Antibody variants against an archaeal Aha1-like protein

The antibody covered a surface of loops beside a helix, where acidic and basic side chains mingled with prolines and other nonpolar residues. That surface belonged to the Activator of Hsp90 ATPase homologue 1/2-like C-terminal domain-containing protein from Nitrososphaerota.

Target sequence: MNDLEIRKIIEIDASPETVFKALSDPEEITQWFPDQAILEPKVGGKIKFTFFTKDVEPLDRDFFPEGEIVEFVPNKKLAYTWIPMGIPDFPRTIVTWNLEKIGQNKTRVTLTHSGFIGKPHELYKEHSYGWNYFTNRLIEYCNKK

Starting antibody, heavy and light variable domains: VH: QVQLQESGPGLVKPSETLSLTCTVSGFNVRWGAWHWVRQAPGKGLEWLGVIYGDGETYYNTPFTSRLTISVDTSKNQFSLKLSSVTAADTAVYYCARLLEFAYRHWGQGTLVTVSS VL: EIVLTQSPDFQSVTPKEKVTITCRASQSVGSNLHWYQQKPDQSPKLLIKHASQLESGIPSRFSGSGSGTDFTLTINSLEAEDAATYYCQQSGGDTYTFGQGTKLEIK

Folding the sequences together gives this model.
Amino acid sequence: MNDLEIRKIIEIDASPETVFKALSDPEEITQWFPDQAILEPKVGGKIKFTFFTKDVEPLDRDFFPEGEIVEFVPNKKLAYTWIPMGIPDFPRTIVTWNLEKIGQNKTRVTLTHSGFIGKPHELYKEHSYGWNYFTNRLIEYCNKK
Amino acid sequence: QVQLQESGPGLVKPSETLSLTCTVSGFNVRWGAWHWVRQAPGKGLEWLGVIYGDGETYYNTPFTSRLTISVDTSKNQFSLKLSSVTAADTAVYYCARLLEFAYRHWGQGTLVTVSS
Amino acid sequence: EIVLTQSPDFQSVTPKEKVTITCRASQSVGSNLHWYQQKPDQSPKLLIKHASQLESGIPSRFSGSGSGTDFTLTINSLEAEDAATYYCQQSGGDTYTFGQGTKLEIK
Repeated sequence: MNDLEIRKIIEIDASPETVFKALSDPEEITQWFPDQAILEPKVGGKIKFTFFTKDVEPLDRDFFPEGEIVEFVPNKKLAYTWIPMGIPDFPRTIVTWNLEKIGQNKTRVTLTHSGFIGKPHELYKEHSYGWNYFTNRLIEYCNKK
Repeated sequence: QVQLQESGPGLVKPSETLSLTCTVSGFNVRWGAWHWVRQAPGKGLEWLGVIYGDGETYYNTPFTSRLTISVDTSKNQFSLKLSSVTAADTAVYYCARLLEFAYRHWGQGTLVTVSS
Repeated sequence: EIVLTQSPDFQSVTPKEKVTITCRASQSVGSNLHWYQQKPDQSPKLLIKHASQLESGIPSRFSGSGSGTDFTLTINSLEAEDAATYYCQQSGGDTYTFGQGTKLEIK
């Protein structure tokens, strides 16, 4: 079985501090990502996101990923496990955000979502399309600040 | 609401190509897994193949030499071509969307008869 | 190829009785076994996903159980509108296969 990995590299016209807050603050993350968020910003902290469908792209159903933060390096790295509730046998996947300062007010963000094993083509494809959509929203959110 | 609708000729001559289109509304075709499934009269359901929004395809083994599935993101459609048809290809053809490994959304189906 | 075998092929049942339909897979599919209802001249309708999860809008008299190779769909007080053909479908491998179907009729 192939181990599939989603990877997106984006550049945001904001400081690493601004971008990291957008990723790790529950009040900020709901401006571009889930509709509701529990996010305890520490290693071992819980995450619980709620996406409500409004028949809008890319989601056409309610979606409830949960996980635990496994790496937390302020302004540099955030990683957490990602397991959607209601999908049995979903592999233990990990979402990793790496931030690199590349200018005075510019951050390179590398998103990695790894651990898609077994029969992952549909899961891998669905999550890849979702990340393409939501990373564009992250860019828009941070650039507006 | 995601909706799927099959269209195409209902009668095809033996040895010719069966061609159908599925129009998707309420969801962008580029972000889904789009399937064709058929059902011969009085028979069960048979999976034909899948296309993803990026154009990647997987076909059921008996059909690999005759089946082509394509996607047109500008029209929000995906299509089926089945070449060299015989009477055995007479069936109701469904387009369907796979979501979380199950077919949650189905078209209404269209009967295609292969007859001289 | 993973073959799904349903039992029975046909059953005539009295309203309000409990109905059980089985599906056996030739190889393990984990929990990736789904159930559909198809009425005459209609497209299939998803009832149960992932062996036991009731799809939104489906009456609670429908339930599913099982894992691996042996699966069951239960209708726990049959209503007249439940007369239909029922199919199991697997997504545990690289292909998608359906059982041969079970037709339920009302006595």

All structures and outcomes were computed, and none was confirmed by experiment. Antibody residues carry H: for the heavy chain or L: for the light chain and are numbered sequentially along each chain, while target residues have no prefix. The site took in the loops around D60, P88 and P120 and the helix bearing E122, L123, K125, E126 and Y129. Each round made one or two swaps in the working design, meaning the best variant up to that point, and was judged against it.

Round 1. The H:L99D variant's predicted affinity for the target decreased. In CDR-H3, H:L99 had rested against R61, whereas the aspartate variant could not be placed reliably. An acid might seem a natural partner for arginine, but this swap removed nonpolar surface and put a negative charge near D60 and E126, either of which could have been costly. Leucine stayed.

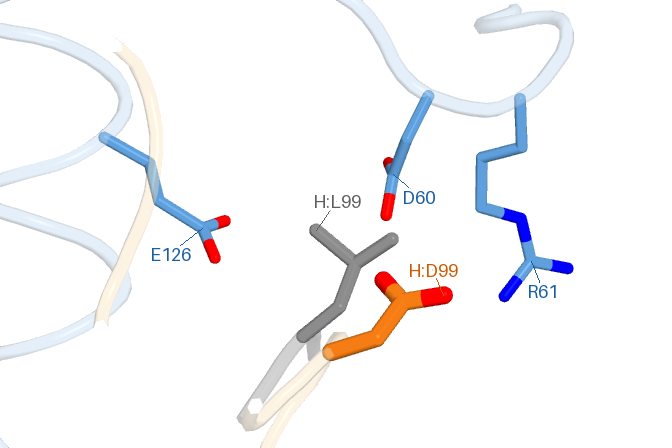
H:L99D with D60, R61 and E126, showing the old side chain in gray, the new one in orange and the target residues in blue. Only one of the repeated predictions is pictured each time, with dashes for its possible hydrogen bonds; the text counts only contacts that most of the models share.

Round 2. For the variant combining L:G30H and L:G92E, the computed binding affinity declined. L:G30 in CDR-L1 had only grazed D89, as L:G92 in CDR-L3 had grazed K119. The variant's position on the target was uncertain, so there was no evidence of a salt bridge from the new glutamate to K119. The loss could not be assigned to either swap, and both were dropped.

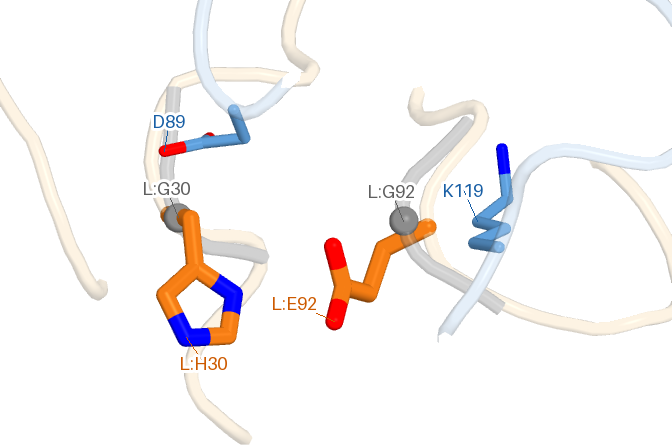
L:G92E and L:G30H with target residues D89 and K119.

Round 3. The H:A33S variant was predicted to gain affinity for the target. H:A33 in CDR-H1 had made no consistent contact, but serine formed a hydrogen bond to E122. Serine adds a hydroxyl with little extra bulk, and offering that donor to the carboxylate probably explained the gain, even though H:W31 lost its packing against E57. H:A33S entered the working design.

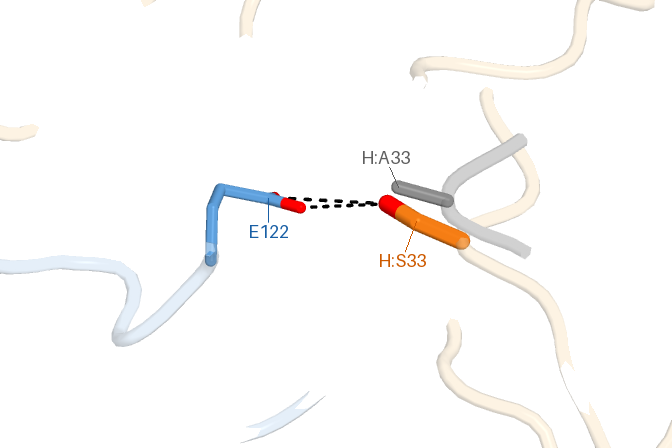
H:A33S with target residue E122.

Round 4. With L:G30N made, recognition of the target was expected to continue essentially unaltered. Asparagine at this CDR-L1 position brushed D89 just as lightly as glycine had. Its amide could in principle donate a hydrogen bond to an aspartate, but none appeared, and the working design kept glycine.

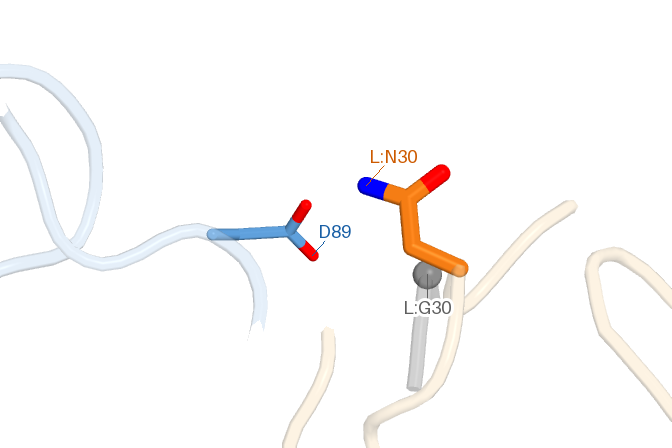
L:G30N with target residue D89.

Round 5. Against the working design, the H:S33H variant lost on predicted affinity. Histidine preserved the hydrogen bond to E122 and packed against E122 and E126, while H:E56 gained packing with K125 and L:Y96 with E122. However, H:E100 lost its backbone hydrogen bond to E126, along with the close approach of their like charges. The ring may have unsettled the fit against the helix despite the added contacts. Serine was retained.

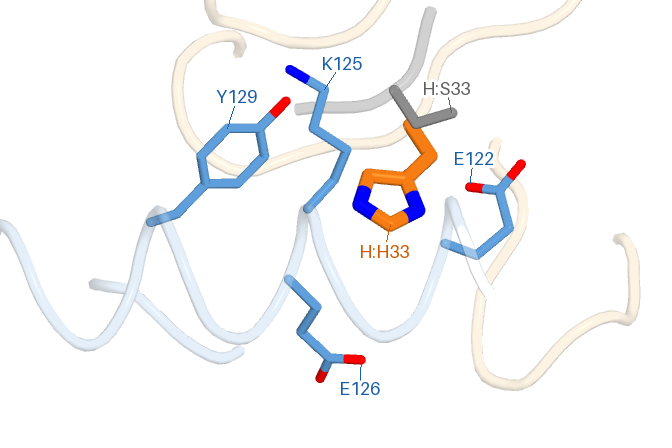
H:S33H with target residues E122, K125, E126 and Y129.

Round 6. Variant H:S33R was classed as strongly affinity-lowering in the predictions. Where serine had bonded to E122, arginine left no dependable arrangement to inspect. Its charge would seem to suit E122 and E126, but together with the histidine result, the outcome suggested that this position had room for only a small donor. Serine again stayed.

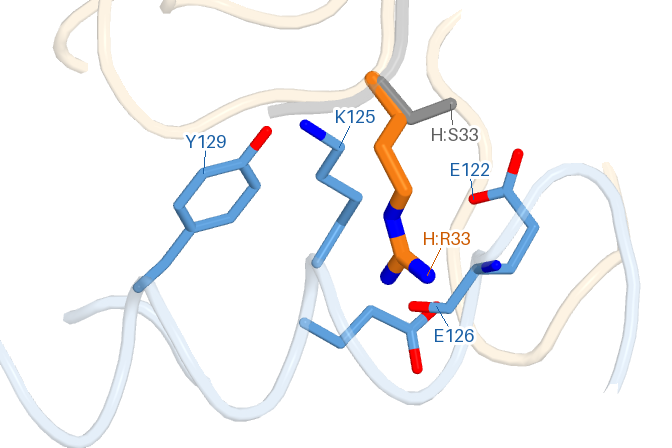
H:S33R, laid onto the earlier design's pose, with target residues E122, K125, E126 and Y129.

Round 7. The L:Y96W variant's modelled affinity for the target was roughly maintained. In CDR-L3, L:Y96 had made a hydrogen bond to E122, and tryptophan packed against that residue instead. Either the packing compensated or the bond had contributed little. With no clear advantage, the swap was set aside.

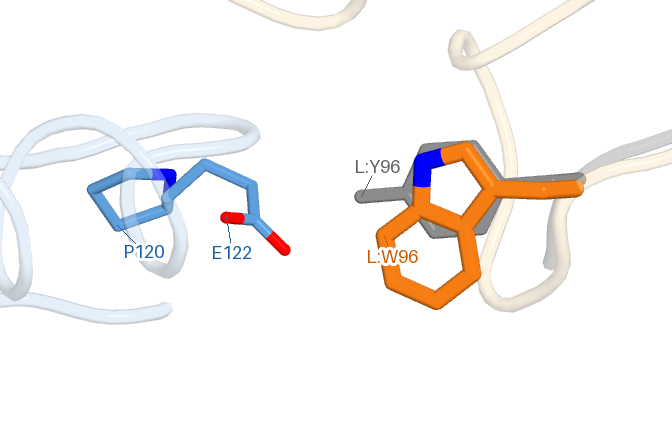
L:Y96W with target residues P120 and E122.

Round 8. For the variant carrying L:G30L and L:Y96P, the predicted binding affinity held about steady. Leucine lay against D89, which glycine had scarcely reached, while proline gave up the tyrosine's bond to E122 and found no lasting contact. H:E100 also no longer sat close to the like charge of E126. These effects may have cancelled, although this round and the previous one both suggested that the L:Y96 bond was dispensable. Neither swap was kept.

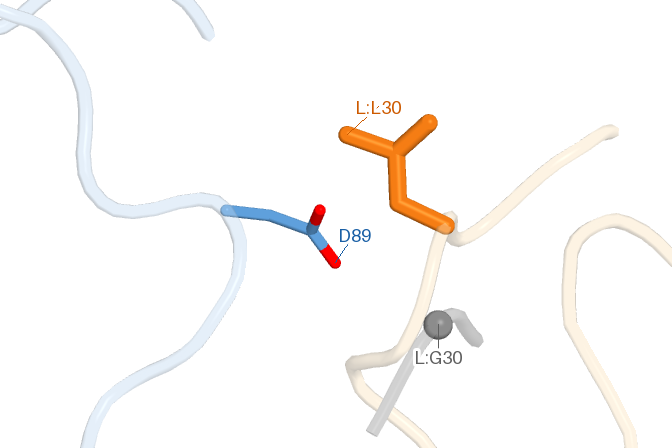
L:G30L with target residue D89.

Round 9. The L:H50I variant was predicted to lose affinity for the target. L:H50 in CDR-L2 had packed against P88, and with isoleucine the binding geometry became uncertain. A flat ring often sits well against proline, and a branched side chain may have matched it less closely. Histidine remained.

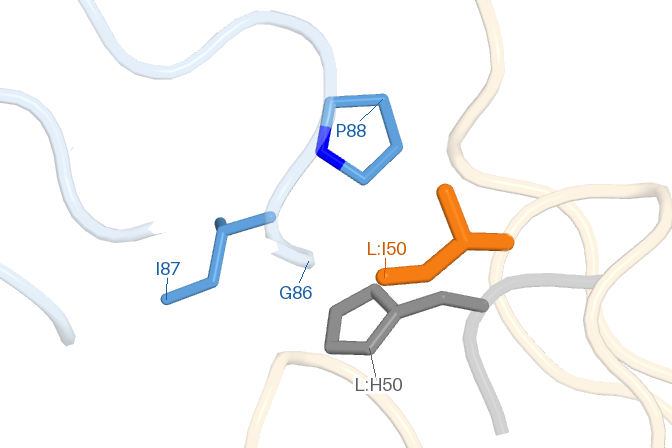
L:H50I with target residues G86, I87 and P88.

Round 10. With H:D54W made, recognition of the target was expected to deteriorate sharply. H:D54 in CDR-H2 had formed a salt bridge with K125, a lysine it shared with H:E56. No trustworthy structure emerged for the variant, but tryptophan both removed the charge and added considerable bulk, so either change could have been responsible. Aspartate was kept.

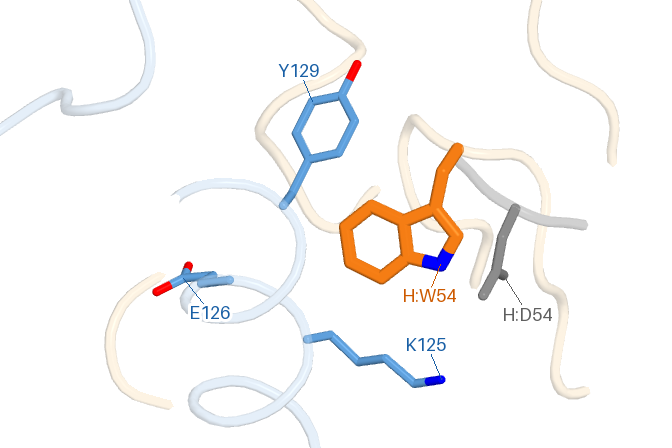
H:D54W with target residues K125, E126 and Y129.

Round 11. Against the working design, the variant with H:W31Y and L:N32R won on predicted affinity by a wide margin. In CDR-H1, tryptophan had packed against Y129, while tyrosine also reached E57 and P58. In CDR-L1, asparagine had only skimmed D89, while arginine hydrogen-bonded to the backbone of P88 and D89. H:V50 also came to rest on P120. The smaller ring plausibly fitted better between loop and helix, and arginine's long reach suits backbone carbonyls. Neither swap was tested alone, so the credit belonged to the pair, and both were carried forward.

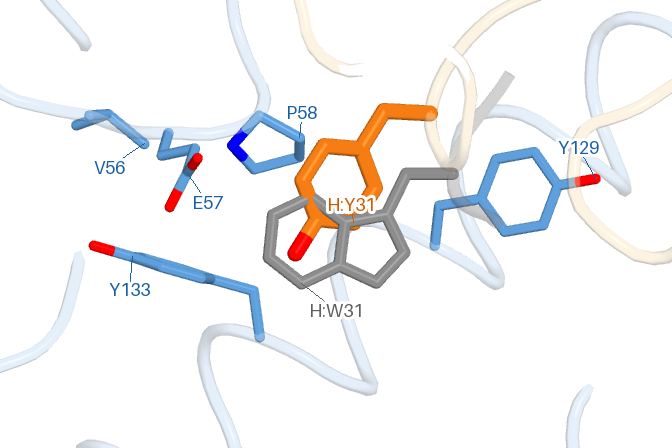
H:W31Y with target residues V56, E57, P58, Y129 and Y133.

Round 12. Variant H:L99W was computed to be affinity-lowering. Tryptophan packed against R61 as leucine had, so the contacts did not explain the decline. Since aspartate had also fared worse, this CDR-H3 position appeared to prefer a nonpolar side chain of moderate size, and leucine stayed.

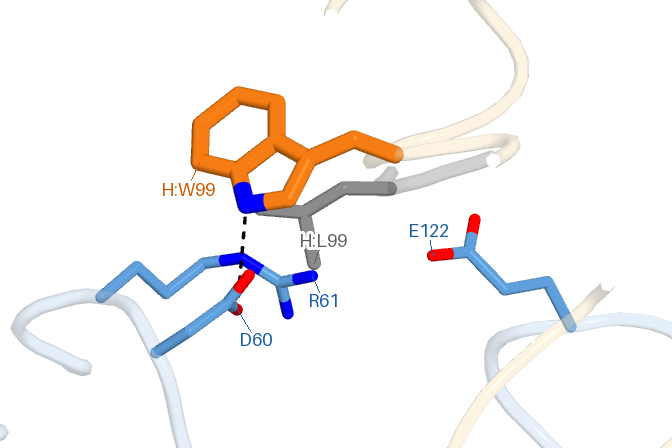
H:L99W with target residues D60, R61 and E122.

Round 13. The L:G93P variant's predicted affinity for the target decreased. L:G93 in CDR-L3 had made only glancing contact with K119 and P120. Proline packed against K119, and L:Y96 regained a hydrogen bond to E122, but H:V50 and H:Y58 lost their packing on P120, and H:Y58 lost its hydrogen bond to H121. Stiffening the light-chain loop may have disturbed the heavy chain's hold on this stretch. The swap was discarded.

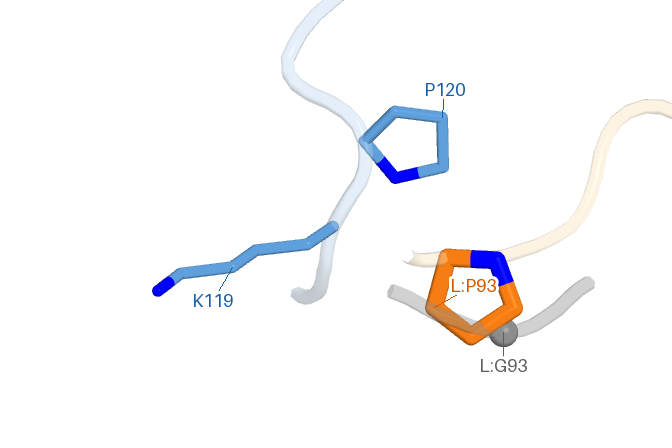
L:G93P with target residues K119 and P120.

Round 14. For the H:F101K variant, the modelled binding affinity declined steeply. H:F101 in CDR-H3 had lain against E122 and L123, and the lysine variant had no well-defined placement. Although lysine could in principle pair with E122, the result suggested that this spot needed the broad nonpolar face of a ring more than a complementary charge. Phenylalanine was retained.

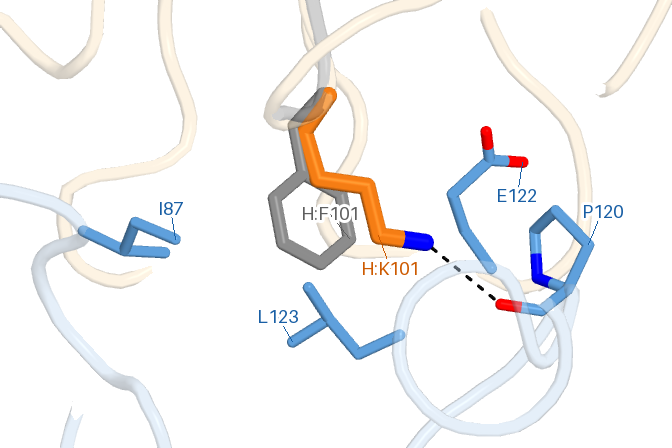
H:F101K with target residues I87, P120, E122 and L123.

Round 15. The H:Y58W variant was predicted to keep about the affinity of the working design. In CDR-H2, tyrosine had packed against P120 and H121 and hydrogen-bonded to H121. Tryptophan extended the packing to K119 but lacked that bond. Meanwhile H:E56 gained a hydrogen bond to H121, and H:N28 packed against E57. The exchanges apparently balanced, and tyrosine remained.

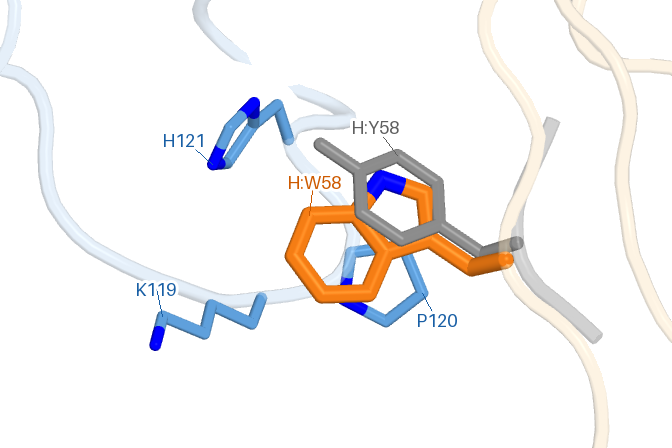
H:Y58W with target residues K119, P120 and H121.

Round 16. With L:S31A and L:D94Y made together, recognition of the target was expected to deteriorate. In CDR-L1, alanine kept serine's packing against P88 but not its backbone hydrogen bond to D89. In CDR-L3, tyrosine leaned on K119, where aspartate had hardly met K119 and P120. As in round 13, H:V50 and H:Y58 lost their packing on P120, and the H:Y58 bond to H121 disappeared. Either swap could have caused the decline, and neither was kept.

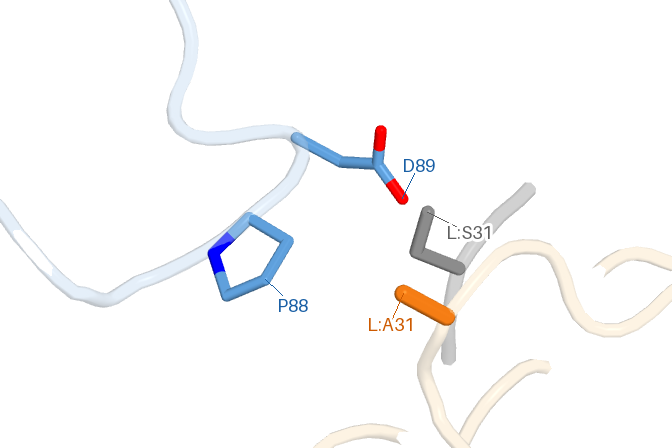
L:S31A with target residues P88 and D89.

Round 17. Against the working design, the H:R30E variant won on predicted affinity. Arginine and glutamate at this CDR-H1 position each made only marginal contact with Y129, so the contacts offered no explanation. A longer-range electrostatic effect or a change in the loop's preferred shape was possible. H:R30E joined the working design.

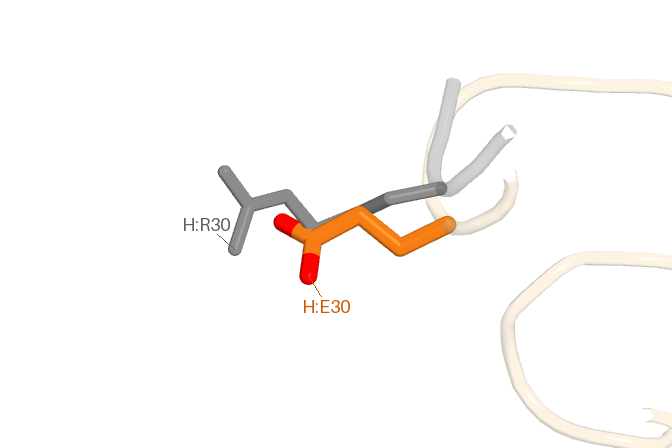
H:R30E, with no target residue close enough to be drawn.

The best design overall carried H:R30E, H:W31Y, H:A33S and L:N32R. Its predicted affinity ranked far above that of the starting antibody, and its interface was modelled with confidence.

Final sequences: VH: QVQLQESGPGLVKPSETLSLTCTVSGFNVEYGSWHWVRQAPGKGLEWLGVIYGDGETYYNTPFTSRLTISVDTSKNQFSLKLSSVTAADTAVYYCARLLEFAYRHWGQGTLVTVSS VL: EIVLTQSPDFQSVTPKEKVTITCRASQSVGSRLHWYQQKPDQSPKLLIKHASQLESGIPSRFSGSGSGTDFTLTINSLEAEDAATYYCQQSGGDTYTFGQGTKLEIK

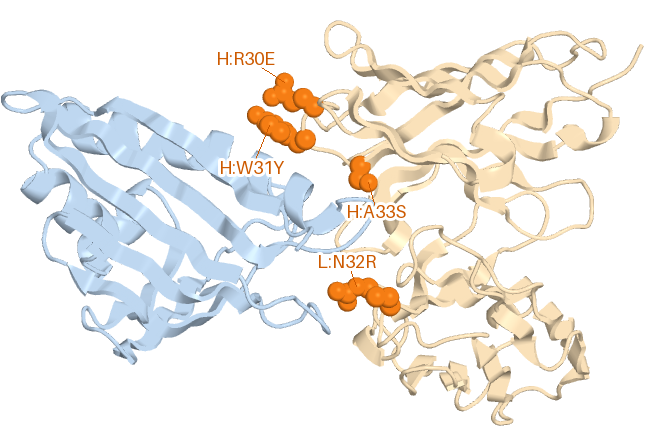
The whole final complex, with the target in pale blue, the antibody in pale orange and the side chains that differ from the start as orange spheres.

Taken together, the predictions favored a heavy chain closely fitted to the target helix. That meant a small hydrogen-bond donor at H:33 for E122, phenylalanine at H:101 against E122 and L123, and an acid at H:54 for K125. A medium-sized nonpolar residue suited H:99 beside R61. Either tyrosine or tryptophan served at H:58 over P120 and H121, and glutamate was preferred to arginine at H:30 for reasons that remained unclear. The salt bridges from H:E56 to K125, H:R97 to D60 and H:E100 to R61 were present at both start and finish, but those antibody residues were never swapped.

On the surrounding loops, the predictions favored the histidine ring of L:H50 against P88 and, as a pair, tyrosine at H:31 between P58 and Y129 with arginine at L:32 reaching the backbone of P88 and D89. They argued against large side chains at H:33, tryptophan at H:54 or H:99, and trading nonpolar packing at H:99 or H:101 for a seemingly complementary charge. They also disfavored variants in which CDR-L3 gained contact with K119 while the heavy chain lost contacts with P120 and H121.